# Fitting a nanobody to a helical surface with greasy and acidic parts

A site that mixes hydrophobic side chains with acidic ones poses a chemical problem: a binder must cover the greasy surface without stranding the nearby charges away from water or a polar partner. Here that site lies on the TetR-like C-terminal domain-containing protein of Streptococcus agalactiae, and the binder is a nanobody. Every structure and binding outcome below is predicted by computer, not measured.

Target sequence: LYEEVILKEMLSYMYTNKEIIKSFVCFFPNIYNIIKDYIKGMIIHSDIPDLEKQLETAYQIPYSFALDIYISTIESIILNWIDNDFTEEPEEIAKYITSVVRI

Starting nanobody: QVQLVETGGGLVQAGGSLRLSCAASGNIFRFDTMGWYRQAPGKQRELVAAILKNGVTKYADSVQGRFTISRDNAKNAVYLQMNSLTPEDTAVYFCNARKIRLYLGGRVDEYWGQGTQVTVSS

Computed backbone of the complex, before any changes:
Amino acid sequence: LYEEVILKEMLSYMYTNKEIIKSFVCFFPNIYNIIKDYIKGMIIHSDIPDLEKQLETAYQIPYSFALDIYISTIESIILNWIDNDFTEEPEEIAKYITSVVRI
Amino acid sequence: QVQLVETGGGLVQAGGSLRLSCAASGNIFRFDTMGWYRQAPGKQRELVAAILKNGVTKYADSVQGRFTISRDNAKNAVYLQMNSLTPEDTAVYFCNARKIRLYLGGRVDEYWGQGTQVTVSS
């Protein structure tokens, strides 16, 4: 629910700025860490209600492990999207994420 | 297999012009960046010019305003127009292509041609 709103906002922002992002990726090889930090920050600071309990319930493992899997899965999909030149629309990427990420 | 083949090198008088061509064996749109590097004897290989899929270009300070990189997608080729050449431009020029793999930790796959000699006589 909040996950969908936050994902759509983040993905739309990245899509709007795709030419700038792609240019930075091509000229600054360490941009990878900055992109990951942005994605993680958006999720952690998103005011998702009771994120800890939701992740532990969905994944049935302790929060630190569940959070890492949750963030890493979202990062993997988004980084692949960037690597493929933002071919998909943001809505399609959001659908991919919600299809494989459980909360 | 990626193959990059440079042509257009040679001997030219100072003040003259040359146009280098780089033909790729595959679709050049699969690369994030294409460009030209050069290496003079006893020196490190240095970037000369680069062009992205979206047309953004970058030039070394020493060639800005004299050299122009361009791309012809129909011919699957990248060009370097070199004007106002000086003996300091003498080097082997290499075509380069890069694919960035962000989801693999920012890995860069690089591909190089064999190089073409450019000699600028005074």
């Amino acid at each position: 629910l909040y996950e969908e709103v936050i994902l759509k906002e983040m993905l739309s922002y990245m899509y709007t700025n795709k030419e700038i992002i792609k240019s930075f990726v091509c000229f600054f090889p360490n941009i990878y860490n900055i992109i990951k930090d942005y994605i993680k920050g958006m999720i952690i600071h998103s005011d998702i209600p009771d994120l800890e309990k939701q992740l532990e319930t969905a994944y049935q493992i302790p929060y630190s492990f569940a959070l890492d899997i949750y963030i890493s899965t979202i990062e993997s999909i988004i980084l692949n999207w960037i690597d493929n030149d933002f071919t998909e629309e943001p809505e399609e990427i959001a659908k991919y994420i919600t299809s494989v990420v459980r909360i | 297999q990626v193959q990059l083949v440079e042509t257009g090198g040679g001997l030219v008088q100072a003040g003259g012009s040359l146009r280098l061509s780089c033909a790729a064996s595959g679709n050049i749109f699969r690369f994030d960046t294409m460009g030209w590097y050069r290496q003079a004897p006893g020196k490190q290989r240095e970037l000369v010019a680069a062009i992205l899929k979206n047309g953004v270009t970058k030039y070394a300070d020493s060639v800005q305003g004299r050299f122009t990189i361009s791309r012809d997608n129909a011919k699957n080729a990248v060009y370097l127009q070199m004007n106002s050449l000086t003996p300091e431009d003498t080097a082997v020029y290499f075509c380069n292509a890069r694919k960035i793999r962000l989801y693999l930790g920012g890995r860069v796959d690089e591909y190089w041609g064999q190089g073409t000699q450019v000699t600028v006589s005074s």

Residues are numbered sequentially along each chain, not by an antibody scheme. At the start, the nanobody's CDR2 loop covers target Ser23, Cys26 and Phe27 and reaches Glu19 and Asp85. CDR3 lies against target Val25, Tyr32 and the stretch from Leu79 to Asp83, while CDR1 forms a salt bridge with target Lys22. Each design is made from the running best and compared with it.

## 1. L52Q, Y103V and G106D

Together, L52Q, Y103V and G106D give a far poorer predicted binder, so the start remains the running best. In that nanobody, Leu52 rests on target Ser23, Cys26 and Phe27, Tyr103 covers target Leu79 and Asn80, and Gly106 grazes target Tyr32. The mutant cannot be placed reliably, so its contacts are unknown and no single mutation can be blamed.

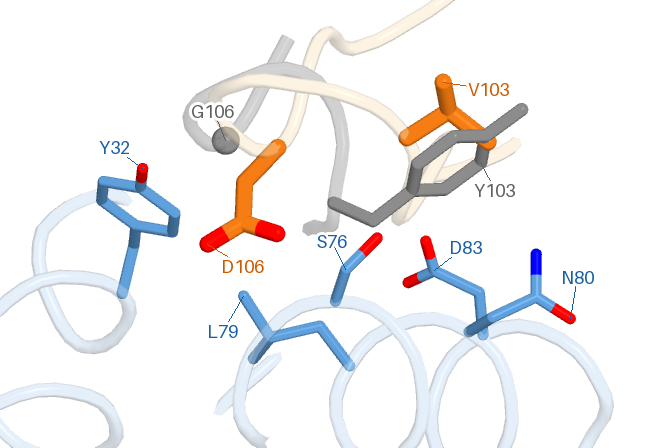
Y103V and G106D, laid onto the earlier pose near target Tyr32, Leu79, Asn80 and Asp83, with old side chains gray, new ones orange and target residues blue. In every panel, a dashed line is a polar contact in that particular model; the text follows the consensus of the predictions, so the two can differ.

## 2. Y103S

With Y103S alone, predicted affinity increases, and this design becomes the running best. In CDR3, Ser103 retains the tyrosine's contacts with target Leu79 and Asn80 and its backbone hydrogen bond to Asp83, then adds another hydrogen bond to that aspartate. A short hydroxyl side chain probably suits the acid better than a long aromatic one. Elsewhere, binder Ile100 gains contact with target Cys26, and binder Leu102 stops leaning on Asp83.

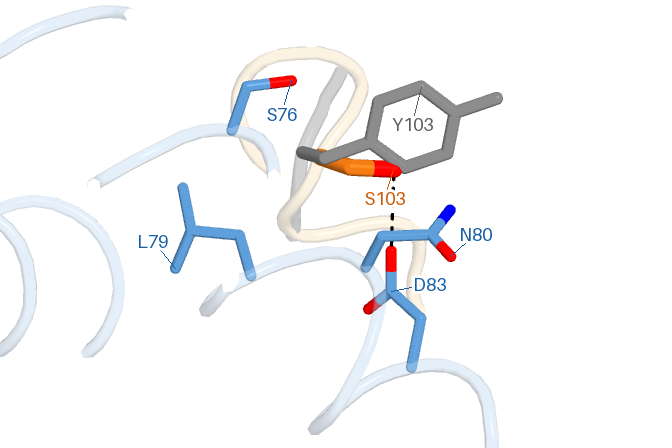
Y103S beside target Ser76, Leu79, Asn80 and Asp83.

## 3. K58L and K99Y

Computed binding goes down with K58L and K99Y, and neither is kept. Leu58 in CDR2 lies against target Phe27, as the lysine does. Tyr99 in CDR3, however, loses the lysine's hydrogen bond to the backbone of target Asp83 and finds no lasting partner. That loss may outweigh a new contact between binder Val108 and target Pro29, although the mutations are not tested separately.

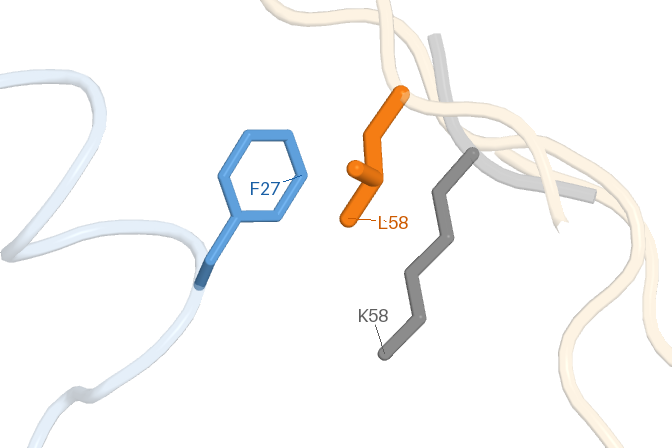
K58L next to target Phe27.

## 4. L52T and L104Q

The modelled interaction gets stronger with L52T and L104Q, and both carry forward. Binder Thr52 keeps the leucine's contacts with target Cys26 and Phe27 but gives up Ser23. Position 104 in CDR3 makes no consistent contact as either leucine or glutamine. A smaller side chain evidently fits at 52, but the contacts do not explain the gain.

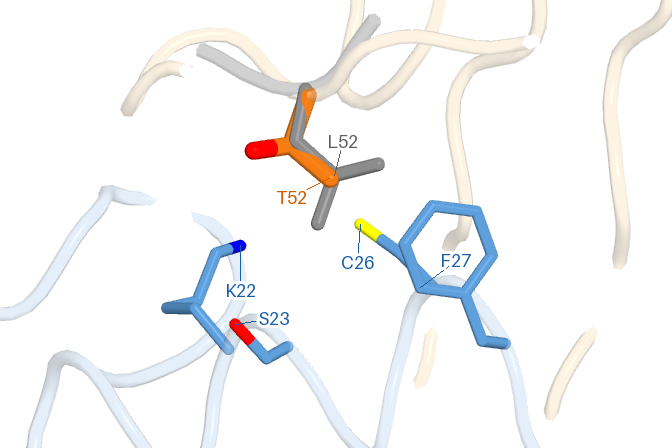
L52T among target Lys22, Ser23, Cys26 and Phe27.

## 5. F29N, L102M and D109Y

Combining F29N, L102M and D109Y yields a better predicted binder and a new running best. Like the leucine, binder Met102 touches target Val25, Tyr32 and Leu79 and makes a backbone hydrogen bond to Asp83, but it trades Ile82 for Ile31. Flexible, unbranched methionine may settle more easily into this hydrophobic cluster.

Binder positions 29 and 109 have no stable target contact before or after, though they could contribute indirectly. The gain comes despite losing the salt bridge from binder Asp32 to target Lys22 and the hydrogen bond from binder Lys99 to target Asp83.

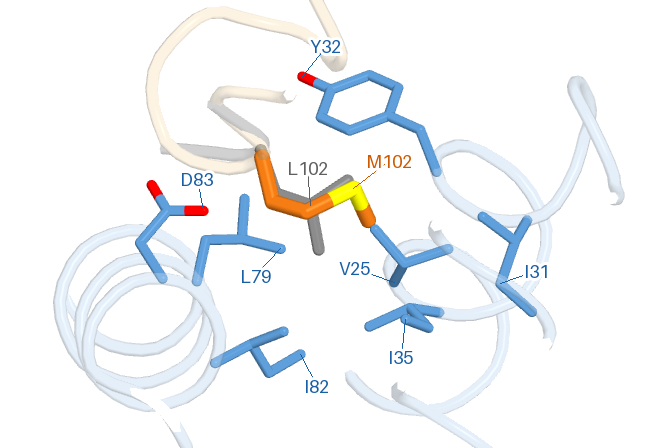
L102M amid target Val25, Ile31, Tyr32, Leu79 and Ile82.

## 6. K53S and G106L

Predicted affinity decreases sharply with K53S and G106L, leaving the running best unchanged. Serine at 53 in CDR2 loses the lysine's salt bridge to target Asp85. Binder Leu106 presses against target Tyr32, which glycine only brushes, and binder Met102 loses target Ile31. The missing charge pair, crowding in CDR3, or both could be responsible.

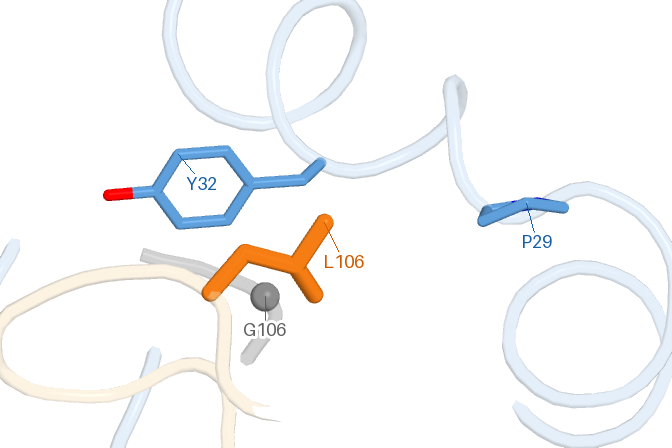
G106L near target Pro29 and Tyr32.

## 7. A50S and G106P

A50S with G106P makes the modelled interaction much weaker, and both are dropped. Position 50 in CDR2 only skims target Phe27 with either side chain, while binder Pro106 makes fuller contact with target Tyr32. Contacts alone do not account for the loss. Glycine may allow a loop shape that proline cannot adopt, but A50S could also matter.

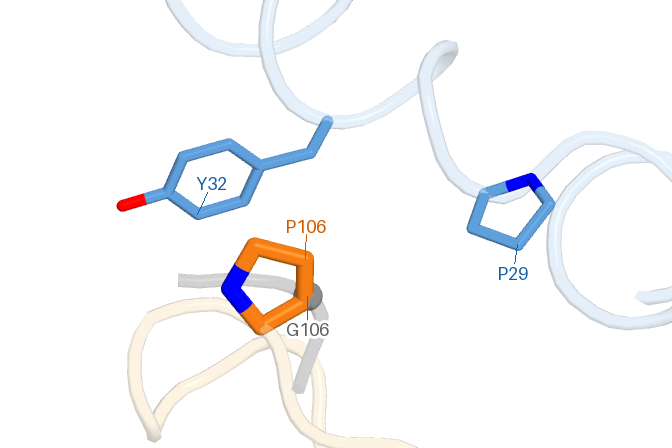
G106P near target Pro29 and Tyr32.

## 8. S103D and G106E

The design carrying S103D and G106E is a much poorer predicted binder and is set aside. Binder Asp103 keeps the backbone hydrogen bond to target Asp83 and gains one to Asn80, but it replaces serine's additional bond to Asp83 with a nearby negative charge. Binder Glu106 lies against target Tyr32, and binder Asp32 regains its salt bridge to target Lys22. Repulsion at Asp83 is a plausible cost, as is losing the glycine.

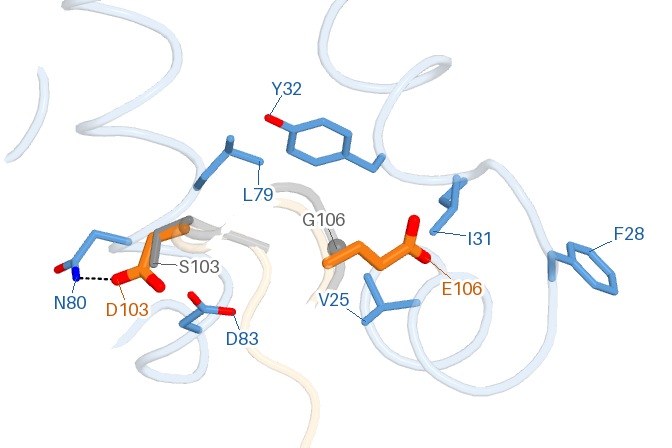
S103D and G106E with target Tyr32, Leu79, Asn80 and Asp83.

## 9. T33M and M102Y

With T33M and M102Y, computed binding goes down steeply, so the running best stands. Beforehand, Thr33 in CDR1 touches target Cys26, and binder Met102 sits in the hydrophobic cluster. No trustworthy arrangement emerges for the mutant. Both side chains grow, so crowding is possible, but there are no new contacts to confirm it.

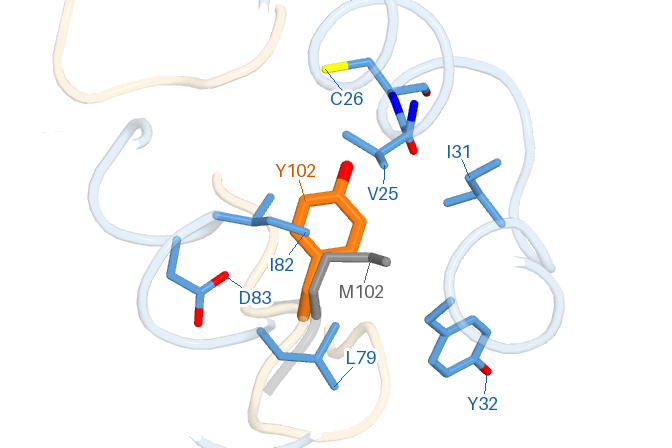
M102Y with target Val25, Ile31, Tyr32 and Leu79.

## 10. D32N and T33D

Predicted affinity increases with D32N and T33D, and both join the running best. The pair shifts a negative charge one position along CDR1. Asn32 lightly touches target Val25 as well as Cys26, and Asp33 keeps the threonine's contact with Cys26. Meanwhile, Arg98 in CDR3 gains a hydrogen bond to the backbone of target Cys26. The relocated acid may help position that arginine, though neither mutation can be credited alone.

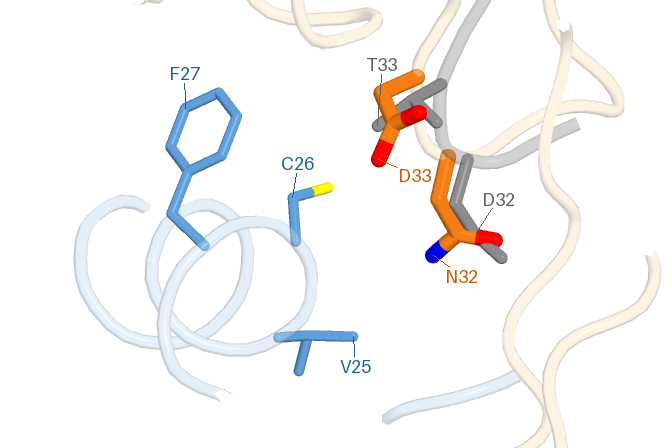
D32N and T33D beside target Val25, Cys26 and Phe27.

## 11. N54S

N54S leaves computed binding about the same and is not carried forward. Asn54 in CDR2 hydrogen-bonds to target Glu19, whereas the shorter serine scarcely reaches it. That bond seems to add little, perhaps because water serves the glutamate nearly as well.

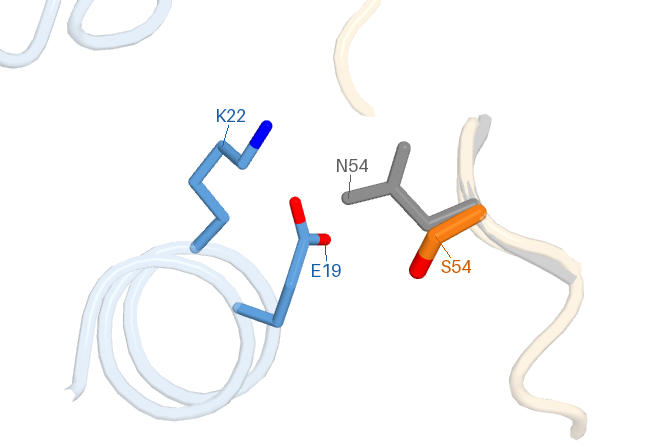
N54S near target Glu19 and Lys22.

## 12. N32F

The modelled interaction gets far weaker with N32F alone, so Asn32 stays. The phenylalanine gives up the asparagine's light contacts with target Val25 and Cys26 and settles on nothing else. Binder Met102 gains target Ile35, while binder Asn54 loses its bond to target Glu19. Since design 11 loses that bond harmlessly, a likelier explanation is that the bulky ring disturbs how CDR1 sits.

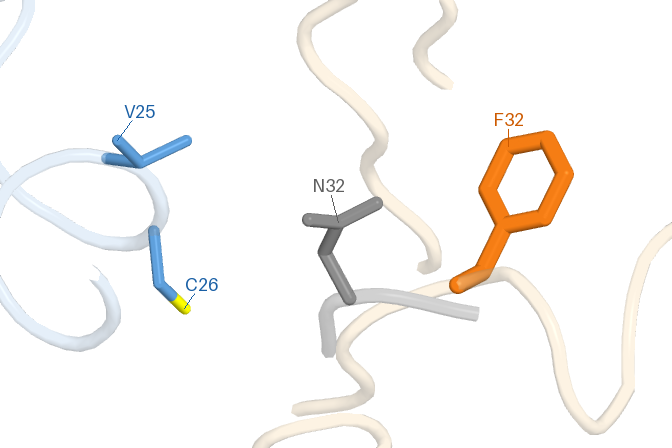
N32F near target Val25 and Cys26.

## 13. N54L and R98M

N54L and R98M produce a far poorer predicted binder, and neither is retained. Binder Leu54 touches target Glu19 without a hydrogen bond, and binder Met98 meets target Val25 instead of bonding to the Cys26 backbone.

The surroundings shift too. Binder Asp33 gains hydrogen bonds to the backbone of target Val25 and Cys26, and binder Thr52 moves from Cys26 to Ser23. Binder Met102 and Ser103 lose target Val25 and Leu79, respectively. Losing the arginine is a reasonable suspect, but leucine beside a charged glutamate may also be costly.

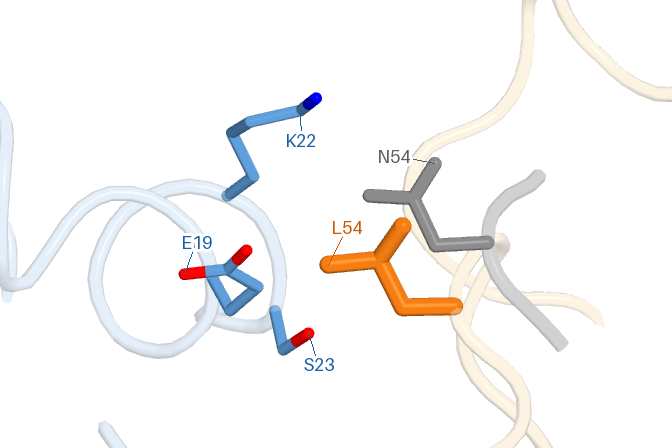
N54L beside target Glu19, Lys22 and Ser23.

## 14. N32F, D33M and I100S

Computed binding goes far down with N32F, D33M and I100S, and the design is discarded. In the running best, Asn32 brushes target Val25 and Cys26, Asp33 rests on Cys26, and Ile100 covers Val25. The mutant's placement is too uncertain to interpret. N32F is damaging by itself, so this says little about the other two mutations.

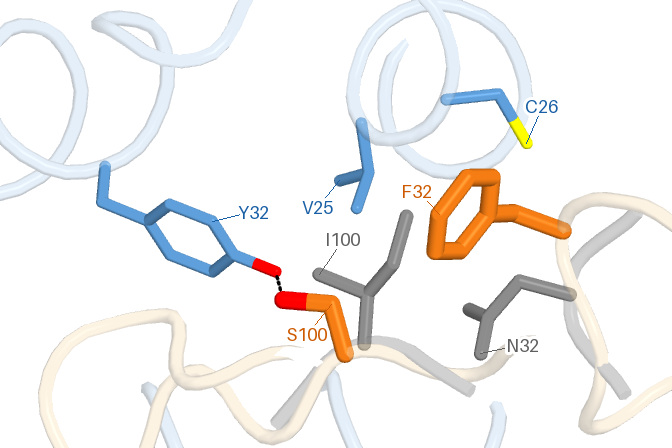
I100S and N32F with target Val25, Cys26 and Tyr32.

## 15. V56Q, R101E and G106D

After V56Q, R101E and G106D, predicted affinity decreases greatly, and the running best holds. Binder Val56 sits against target Phe27, but Gln56 only grazes that ring and Ser23, and binder Ala50 loses its contact with the ring too. Binder Glu101, like the arginine, hardly touches target Asp83, while binder Asp106 leans on target Tyr32. Uncovering Phe27, adding negative charge near an acidic surface and replacing the glycine could each contribute.

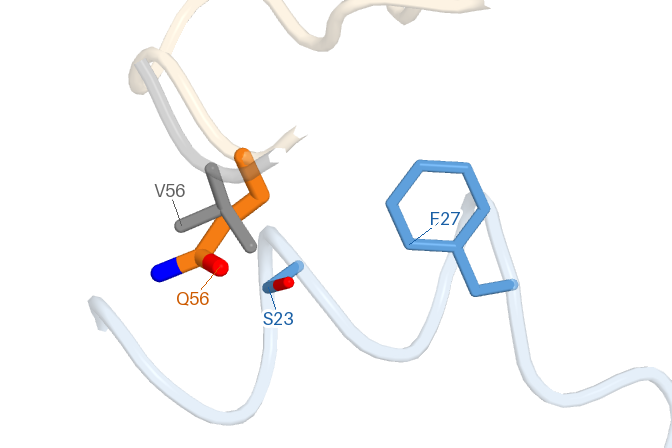
V56Q beside target Ser23 and Phe27.

## 16. V56A, R101D and S103K

V56A, R101D and S103K make the modelled interaction much weaker, and none is kept. Binder Ala56 only skims target Ser23 and Phe27, and binder Ala50 again loses the ring. Binder Asp101 puts a like charge close to target Asp83. Binder Lys103 preserves the contacts with target Leu79 and Asn80 and the backbone bond to Asp83, but lacks serine's additional hydrogen bond. Both the aromatic patch and the acid appear less well served.

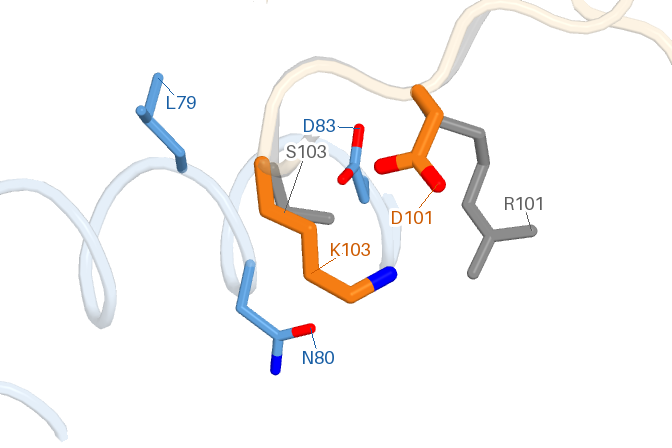
S103K and R101D near target Leu79, Asn80 and Asp83.

## What this target wants from a binder

The overall best is design 10, a far better predicted binder than the start, with a confidently modelled interface. It carries F29N, D32N, T33D, L52T, L102M, Y103S, L104Q and D109Y.

Final nanobody: QVQLVETGGGLVQAGGSLRLSCAASGNINRFNDMGWYRQAPGKQRELVAAITKNGVTKYADSVQGRFTISRDNAKNAVYLQMNSLTPEDTAVYFCNARKIRMSQGGRVYEYWGQGTQVTVSS

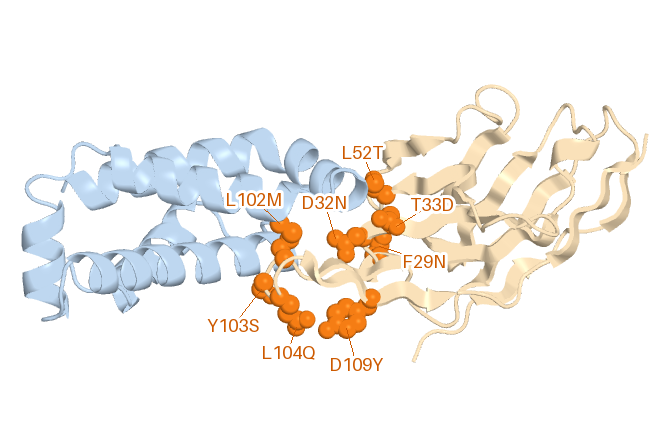
The whole final complex, with the target pale blue, the binder pale orange and side chains that differ from the start as orange spheres.

The predictions favor covering two hydrophobic patches with side chains of modest size. Binder Ala50, Thr52, Val56 and Lys58 gather around target Phe27, with Thr52 and Asp33 against Cys26. In CDR3, Ile100 covers target Val25, while a flexible, nonpolar Met102 reaches target Val25, Ile31, Tyr32 and Leu79.

Among polar contacts, the clearest preference is for a small hydrogen-bond donor at binder position 103, facing target Asp83 and supported by backbone bonds from positions 102 and 103. The favored design also pairs binder Lys53 with target Asp85, and binder Arg98 with the backbone of target Cys26, though neither is tested alone. The bond from binder Asn54 to target Glu19 appears dispensable.

The predictions argue against a bulky ring at binder position 32. With less certainty, since the mutations come in groups, they also disfavor acids at 101 or 103 near target Asp83, a smaller or more polar residue at 56, and tyrosine at 102. Binder Gly106 is best left alone: every design replacing it is a far poorer predicted binder, although each carries other mutations too.